Editing a nanobody against a PRC-barrel domain-containing protein

A binder at this site had to handle two kinds of chemistry side by side. The target presented a greasy patch of leucine, proline and tryptophan, along with aspartates and glutamates whose charges are costly to strip of water unless a partner replaces it. The target was a PRC-barrel domain-containing protein, possibly just one domain of it, and the binder was a 126-residue nanobody. All structures and binding effects here were computed and would need confirming by experiment.

Target sequence: MIQMPPSGFGREILNRPILDGAGDTLGYLSDFIFDPRSGKVVSLLVLISEELDPALLPWPVKKGLLEVPVEEVAEISNAIRLHQ

Starting nanobody: QVQLVESGGGLVQPGGSLRLSCAASGSTSGISFRGWYRQAPGKQRELVAHISGGGSTNYADSVKGRFTISRDNAKNTVYLQMNSLKPEDTAVYYCNERTIRRSSGGRRSVDVYDSWGQGTQVTVSS

Predicted starting complex, target first:
């Protein structure tokens, strides 16, 4: 589980690229969903690249954004890398 | 390219259990996920369940609560535990791996690669 402290968590992480296991850009972080009881991030809301059809991907689309469960994240740095 | 080897099918009585295995060899690059589809005679192939590299699962409504998909990354193997089997679960079960990646051919595009196993028969009959 990725821990993100509430103070310091802010708009600077938004728009970071989301990379697949090959290092290619899947899209960009647009928002996230928290569990209000724990304050932990549950999912990333990703604006995917226009050439990707979201129906091909294993994660659902909600309100026009790809909902990627936080468990898919392998590493966070200047980019957010997903497991392969 | 990914090669998929299925095992675990067979004949069982209603209410019984089977565990299917799908071992993969080779490598992929990109977003990939593996799952099980099934096809009964005279019907179209339908999704049963799939699992992503990060462990996200999805199930057909008809199998929720009875089937569990899981992944052992060290063995590069995906399992389908099928409990409370019913005659309507009778079908050939196929393992699939889908990989989606950006094309490297100079234009922004994506390639979709599907690899399929040969299938394993599951028969639920009294």

Numbering runs sequentially along each chain and follows no antibody scheme. In the starting model, the nanobody's CDR1 and CDR2 loops gathered around target P58, with CDR2 also hydrogen-bonding to target E72. CDR3 covered target L52, L56 and L57 and reached the acidic D24 and E51. Each step edited the incumbent, meaning the best nanobody so far, and was compared with it.

The first step was I31N, in CDR1, where the isoleucine had rested against target D20, P58 and W59. This edit was predicted to be detrimental to binding, and it was dropped. The variant could not be placed reliably on the target. Asparagine is similar in size but polar, so it probably made a poor cover for the proline and tryptophan rings.

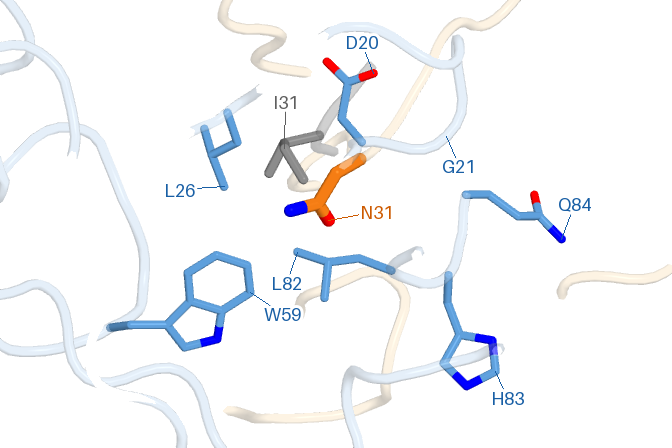
I31N near target D20, W59 and Q84, with the old side chain gray, the new one orange and target residues blue, as in all the close-ups. Only one of the repeated predictions is pictured each time, with dashes for its possible hydrogen bonds; the discussion ignores those that don't recur across predictions.

Step 2 combined R102K and V112I in CDR3. R102 had lain against target D24, hydrogen-bonded to S49 and the T25 backbone, and formed a salt bridge with E51, while V112 had touched target L56. Versus the incumbent, the pair was predicted to bind worse and was discarded. No trustworthy pose emerged. Lysine keeps the charge but lacks arginine's broad fan of hydrogen-bond donors, a plausible cause, although the bulkier I112 could also have contributed.

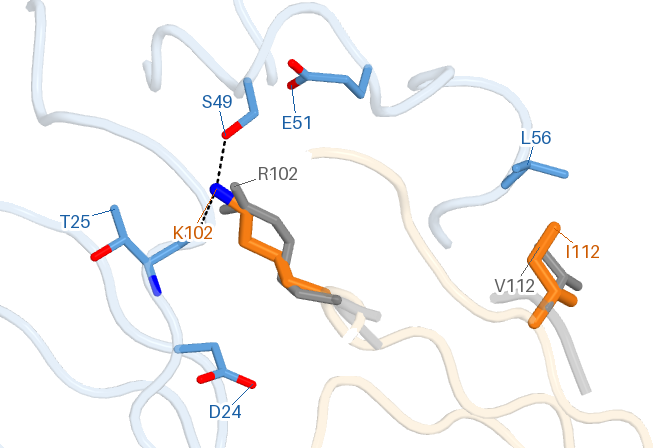
R102K and V112I with target D24, T25, S49, E51 and L56.

Step 3 was S52D, in CDR2, where the serine had touched target P58 and hydrogen-bonded to E72. The edit yielded a looser predicted binder and was not kept. Its placement was uncertain, but an aspartate here would have faced the like charge of target E72, making repulsion a likely explanation.

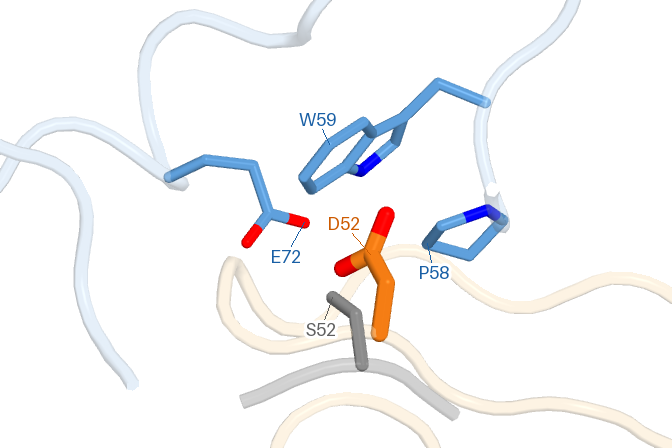
S52D, laid onto the earlier design's pose, with target P58, W59 and E72.

Step 4, S52A, replaced the same serine beside target P58 and E72. In this variant, predicted recognition of the target was far better, and it became the incumbent. A52 settled against target W59. Nearby, the backbone of nanobody G55 gained a hydrogen bond to target E72, and nanobody S56 came against target P69 and E71. A small nonpolar group apparently suited the tryptophan, while the loop backbone made up for the lost hydroxyl. Giving up a hydrogen bond need not hurt when another donor can serve the same partner.

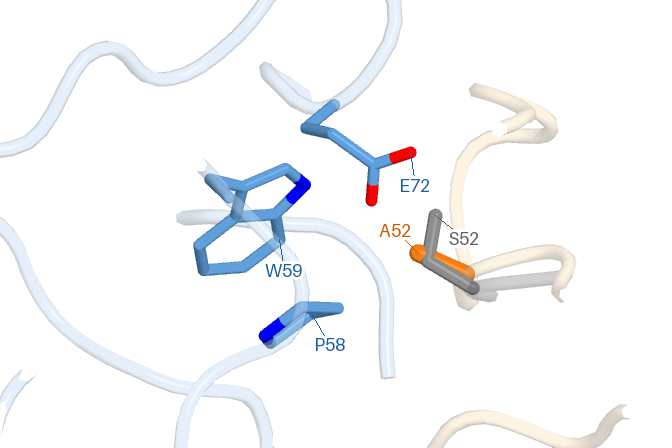
S52A with target P58, W59 and E72.

Step 5 was R98E, at a CDR3 arginine that had only grazed target A55 and L56. Relative to the incumbent, predicted binding deteriorated sharply, and R98 stayed. The variant had no dependable pose. Such faint contacts did not explain the loss; the charge reversal may have been unwelcome near an acidic target, or the arginine may have supported the loop's shape.

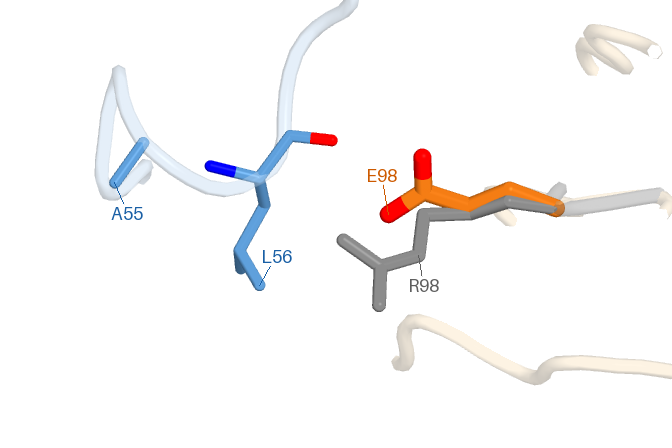
R98E, laid onto the earlier design's pose, with target A55 and L56.

Step 6 was G106N, at a CDR3 glycine with no lasting contact with the target. The modeled complex suggested that the edit tightened binding, and it was carried forward. N106 made no consistent contact either, but neighboring R107 gained a salt bridge with target D24, while nanobody V112 left target L56. The benefit was probably indirect, with the less flexible residue favoring a loop shape that presented R107 to the acid.

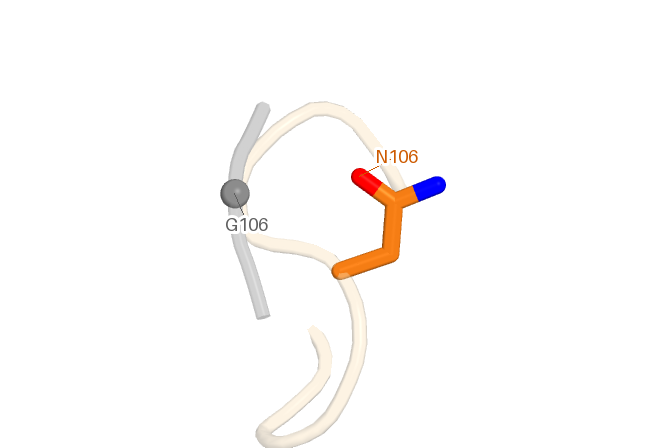
G106N, with the old binder laid onto the new pose and no target residue close enough to be drawn.

Step 7 paired T28I in CDR1 with I100V in CDR3. T28 had brushed target Q84, and I100 had by then been resting on target L57. Together the edits were predicted to be beneficial, and both joined the incumbent. V100 touched target L56 as well as L57. In CDR1, the backbones of I28 and G30 hydrogen-bonded to target Q84, S29 met A22, and I31 gained P58 while leaving L26. Nanobody R102 lost some packing against target E51. The loops seemed to have seated better, but neither edit could be credited alone.

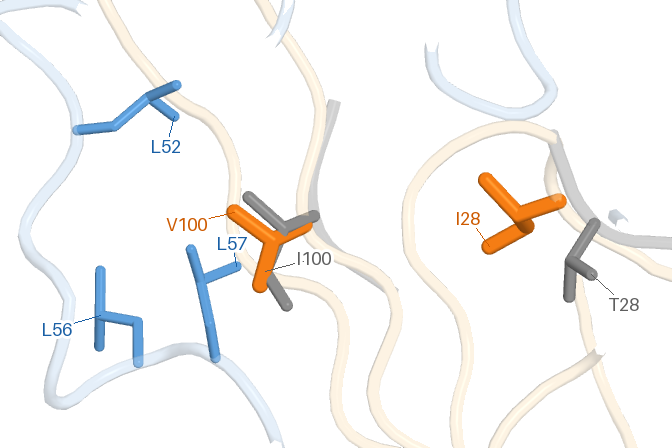
I100V and T28I, with target L52, L56 and L57.

Step 8 was V100R, replacing the valine that lay on target L56 and L57. Versus the incumbent, it was predicted to bind far worse and was rejected. The arginine hydrogen-bonded to the target's L56 backbone and touched P58. Despite some new contacts elsewhere, nanobody I28 and G30 lost their bonds to target Q84, and I31 lost L57. A long, charged side chain among the leucines probably unsettled the fit as far away as CDR1.

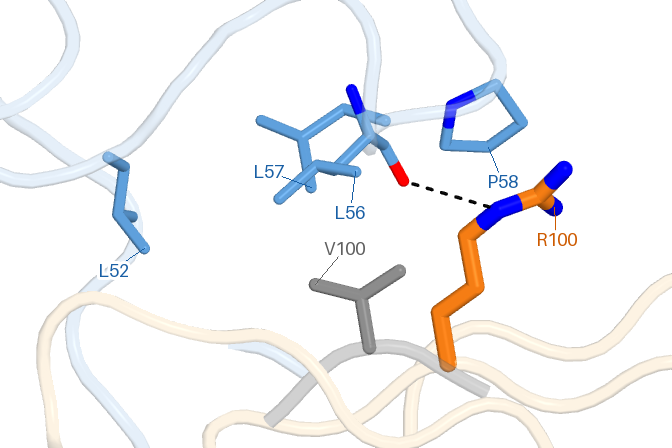
V100R with target L52, L56, L57 and P58.

Step 9 was I31Y, at an isoleucine now touching target D20, L57, P58 and W59. It yielded a looser predicted binder, so I31 remained. The tyrosine kept D20 and W59 but missed L57 and P58. CDR3 gained some contacts, while CDR1 lost backbone bonds to target G21 and Q84 and its contact with A22. Taken with I31N, this suggested that the position needed a compact aliphatic shape.

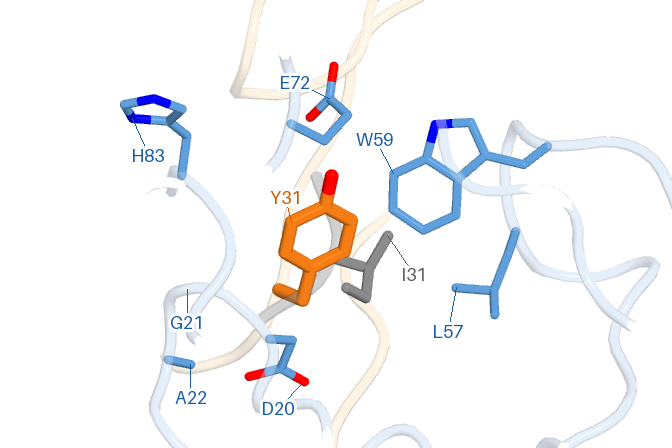
I31Y among target residues including D20, G21, A22, L57 and W59.

Step 10 combined G53L in CDR2 with R98I in CDR3. G53 had been at the fringe of target E72, H83 and Q84, and R98 at the fringe of A55 and L56. Predicted recognition was far poorer, and neither edit was kept. The complex could not be modeled with confidence. Leucine may have crowded the CDR2 turn, or losing R98 may have been costly again; the pairing left this unresolved.

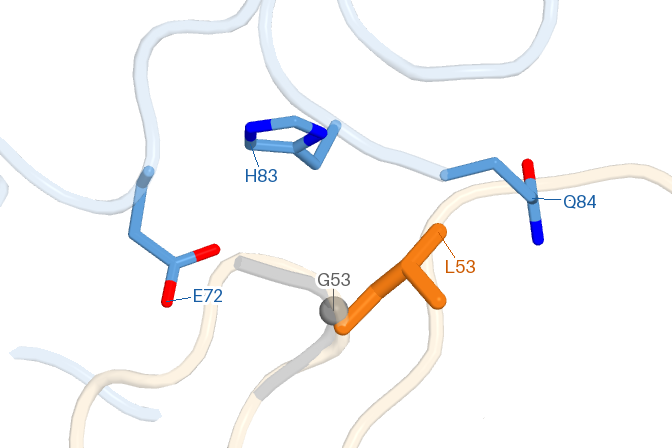
G53L, laid onto the earlier design's pose, with target E72, H83 and Q84.

Step 11 was G30N, in CDR1. The glycine's backbone had hydrogen-bonded to target Q84 and to the backbone of G21. Relative to the incumbent, predicted binding deteriorated greatly, and the glycine stayed. N30 merely skimmed target Q84, and nanobody I28, S29 and I31 lost their contacts with target Q84, A22 and L57, respectively. Having no side chain had probably allowed the close approach that backbone bonding requires.

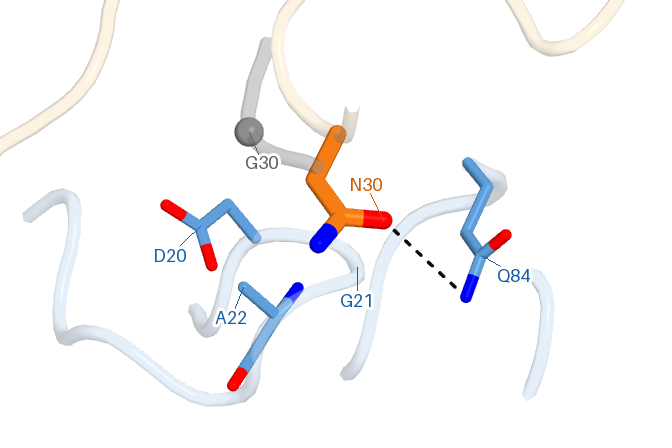
G30N with target D20, G21, A22 and Q84.

Step 12 was G55A, at a CDR2 glycine whose backbone bonded to target E72. The modeled complex suggested essentially no change in binding, and the incumbent stood. The alanine kept the same bond, so this glycine position evidently had room for a methyl group.

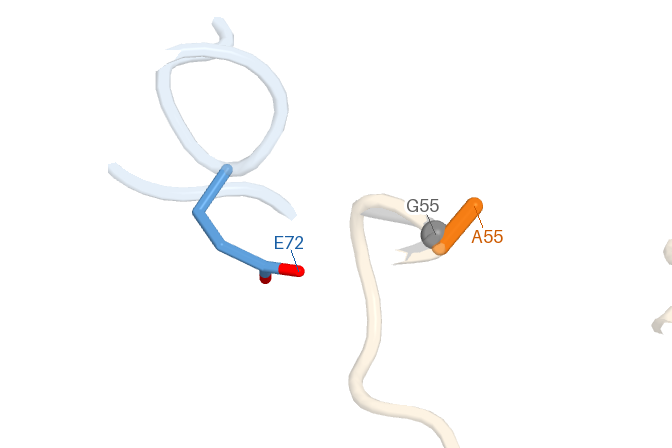
G55A with target E72.

Step 13 was A52F, replacing the alanine against target W59. It was predicted to be detrimental and was set aside. The phenylalanine touched target P58, W59 and E72, and new contacts appeared elsewhere, but nanobody I31 lost target P58 and nanobody S56 lost a hydrogen bond to W59. The ring probably displaced its neighbors, so wider contact did not mean a better fit.

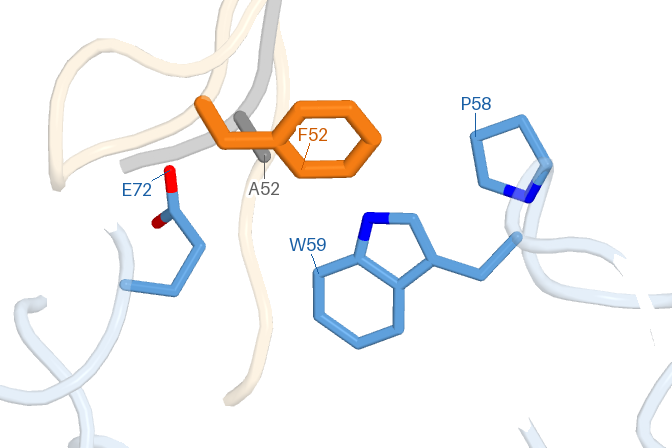
A52F with target P58, W59 and E72.

Step 14 was S29P, at the CDR1 serine resting on target A22. The variant was predicted to bind about as well as the incumbent and was not adopted. Proline kept that contact, suggesting that the hydroxyl was dispensable and the backbone could accept a ring.

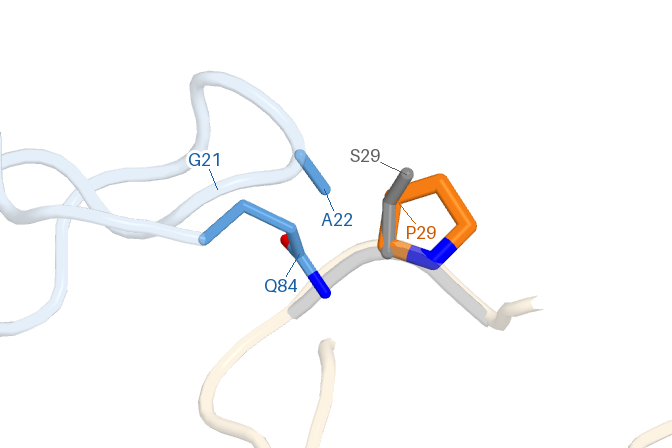
S29P with target G21, A22 and Q84.

Step 15 joined S29T with G54T. S29 had touched target A22, and the backbone of G54, in CDR2, had bonded to target E72. The pair yielded a far looser predicted binder and was dropped. T54 hydrogen-bonded to target E72 and pressed against it and H83, while T29 made no stable contact. Despite gains elsewhere, nanobody I28 and G30 lost their backbone bonds to the target. Either branched threonine could have pushed CDR1 out of position.

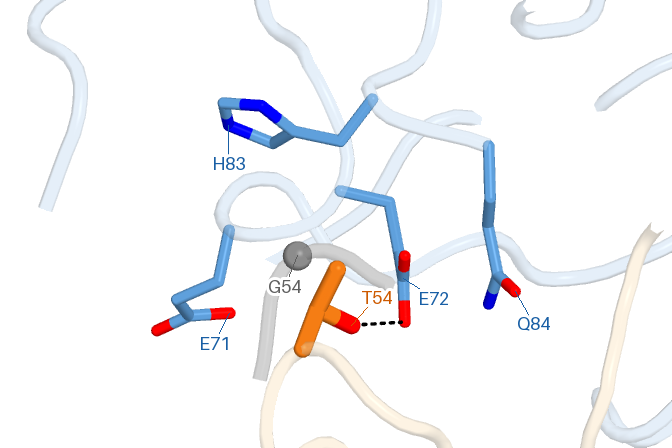
G54T with target E71, E72, H83 and Q84.

Step 16 was S29A, again at the serine beside target A22. Predicted recognition was essentially intact, and the incumbent was retained. Alanine preserved the contact, as proline had, so modest packing seemed to be enough here.

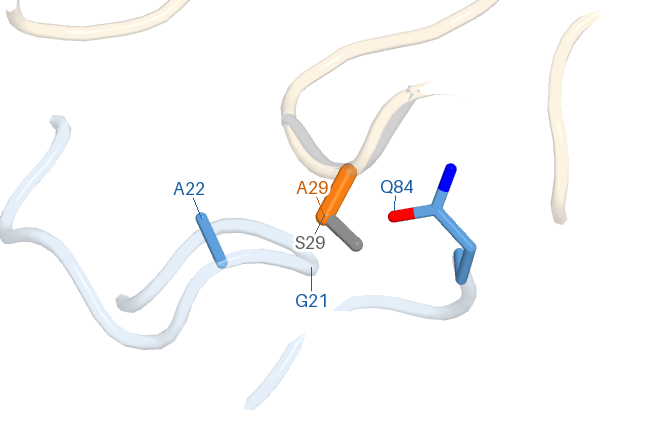
S29A with target G21, A22 and Q84.

Step 17 combined A52G with V110L. Nanobody A52 had touched target W59, and V110, in CDR3, had lain against target E51 and L52. Relative to the incumbent, predicted binding deteriorated, and both edits were discarded. G52 lost W59 and only brushed target E72, while L110 spread over target L52, L56 and L57. Amid other shifts, nanobody I28 and S32 lost their bonds to target Q84, and F33 lost L57. Removing the methyl may have left a gap by the tryptophan, though the larger leucine could also have been responsible.

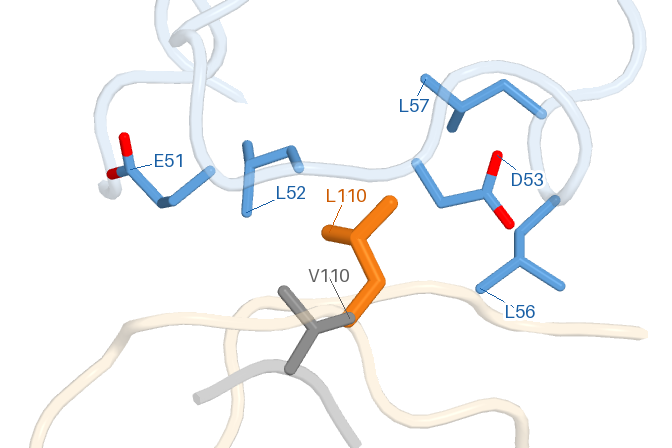
V110L with target E51, L52, D53, L56 and L57.

Step 18 was R108K, at a CDR3 arginine in slight contact with target E51. The modeled complex suggested that binding was about the same, so R108 stayed. Lysine was equally peripheral and kept the charge, which probably explained the tolerance.

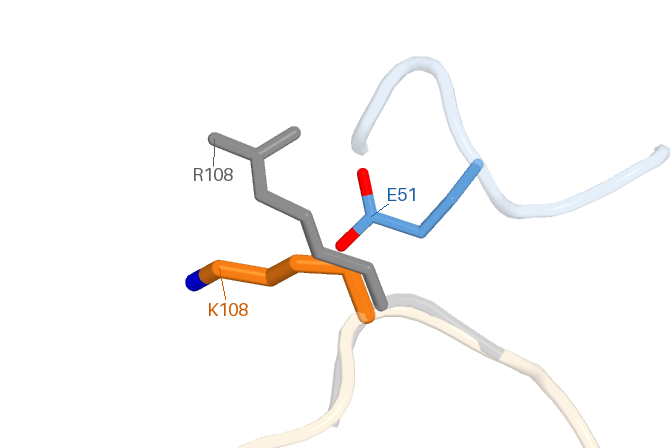
R108K with target E51.

Step 19 was F33Y, at the CDR1 ring lying on target L57 and P58. It was predicted to be neutral for binding and was not carried forward. Tyrosine kept that packing and added a hydrogen bond to the target's L56 backbone, which perhaps only repaid the cost of taking its hydroxyl out of water.

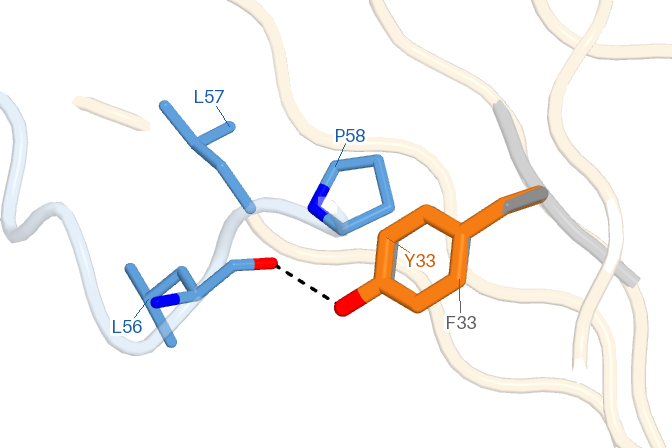
F33Y with target L56, L57 and P58.

The best design overall was the incumbent from step 7, carrying T28I, S52A, I100V and G106N. It was predicted to bind far better than the start, and its interface was modeled with confidence.

Final nanobody: QVQLVESGGGLVQPGGSLRLSCAASGSISGISFRGWYRQAPGKQRELVAHIAGGGSTNYADSVKGRFTISRDNAKNTVYLQMNSLKPEDTAVYYCNERTVRRSSGNRRSVDVYDSWGQGTQVTVSS

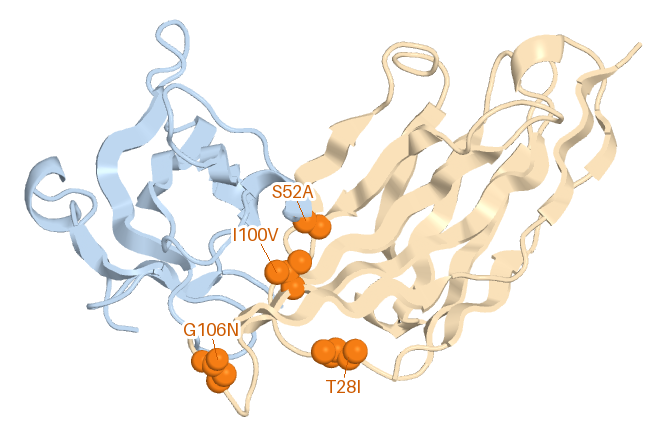
The whole final complex, with the target pale blue, the binder pale orange and side chains that differ from the start as orange spheres.

For this target, the predictions favored closely fitting nonpolar side chains over L52, L56, L57, P58 and W59. On the nanobody, that meant isoleucine at 31, phenylalanine or tyrosine at 33, alanine at 52 and a small aliphatic residue at 100, with H50, V110 and V112 completing the cover. Around that patch, they favored backbone hydrogen bonds, from I28 and G30 to the target's G21 and Q84 edge, and from positions 54 to 56 to target E72. The acidic D24 and E51 were met by nanobody R102 and R107, the latter apparently helped by N106. R98 was worth keeping despite its slight contact.

The predictions argued against asparagine or tyrosine at nanobody position 31, an acid or a large ring at 52, arginine at 100, an acid at 98 and a side chain at 30. Enlarging G53 or G54 and shortening R102 remained suspect, having been tried only in pairs. Positions 29, 55 and 108 tolerated modest changes. Above all, the predictions favored keeping CDR1 seated, since new contacts elsewhere repeatedly failed to make up for the loss of its backbone bonds.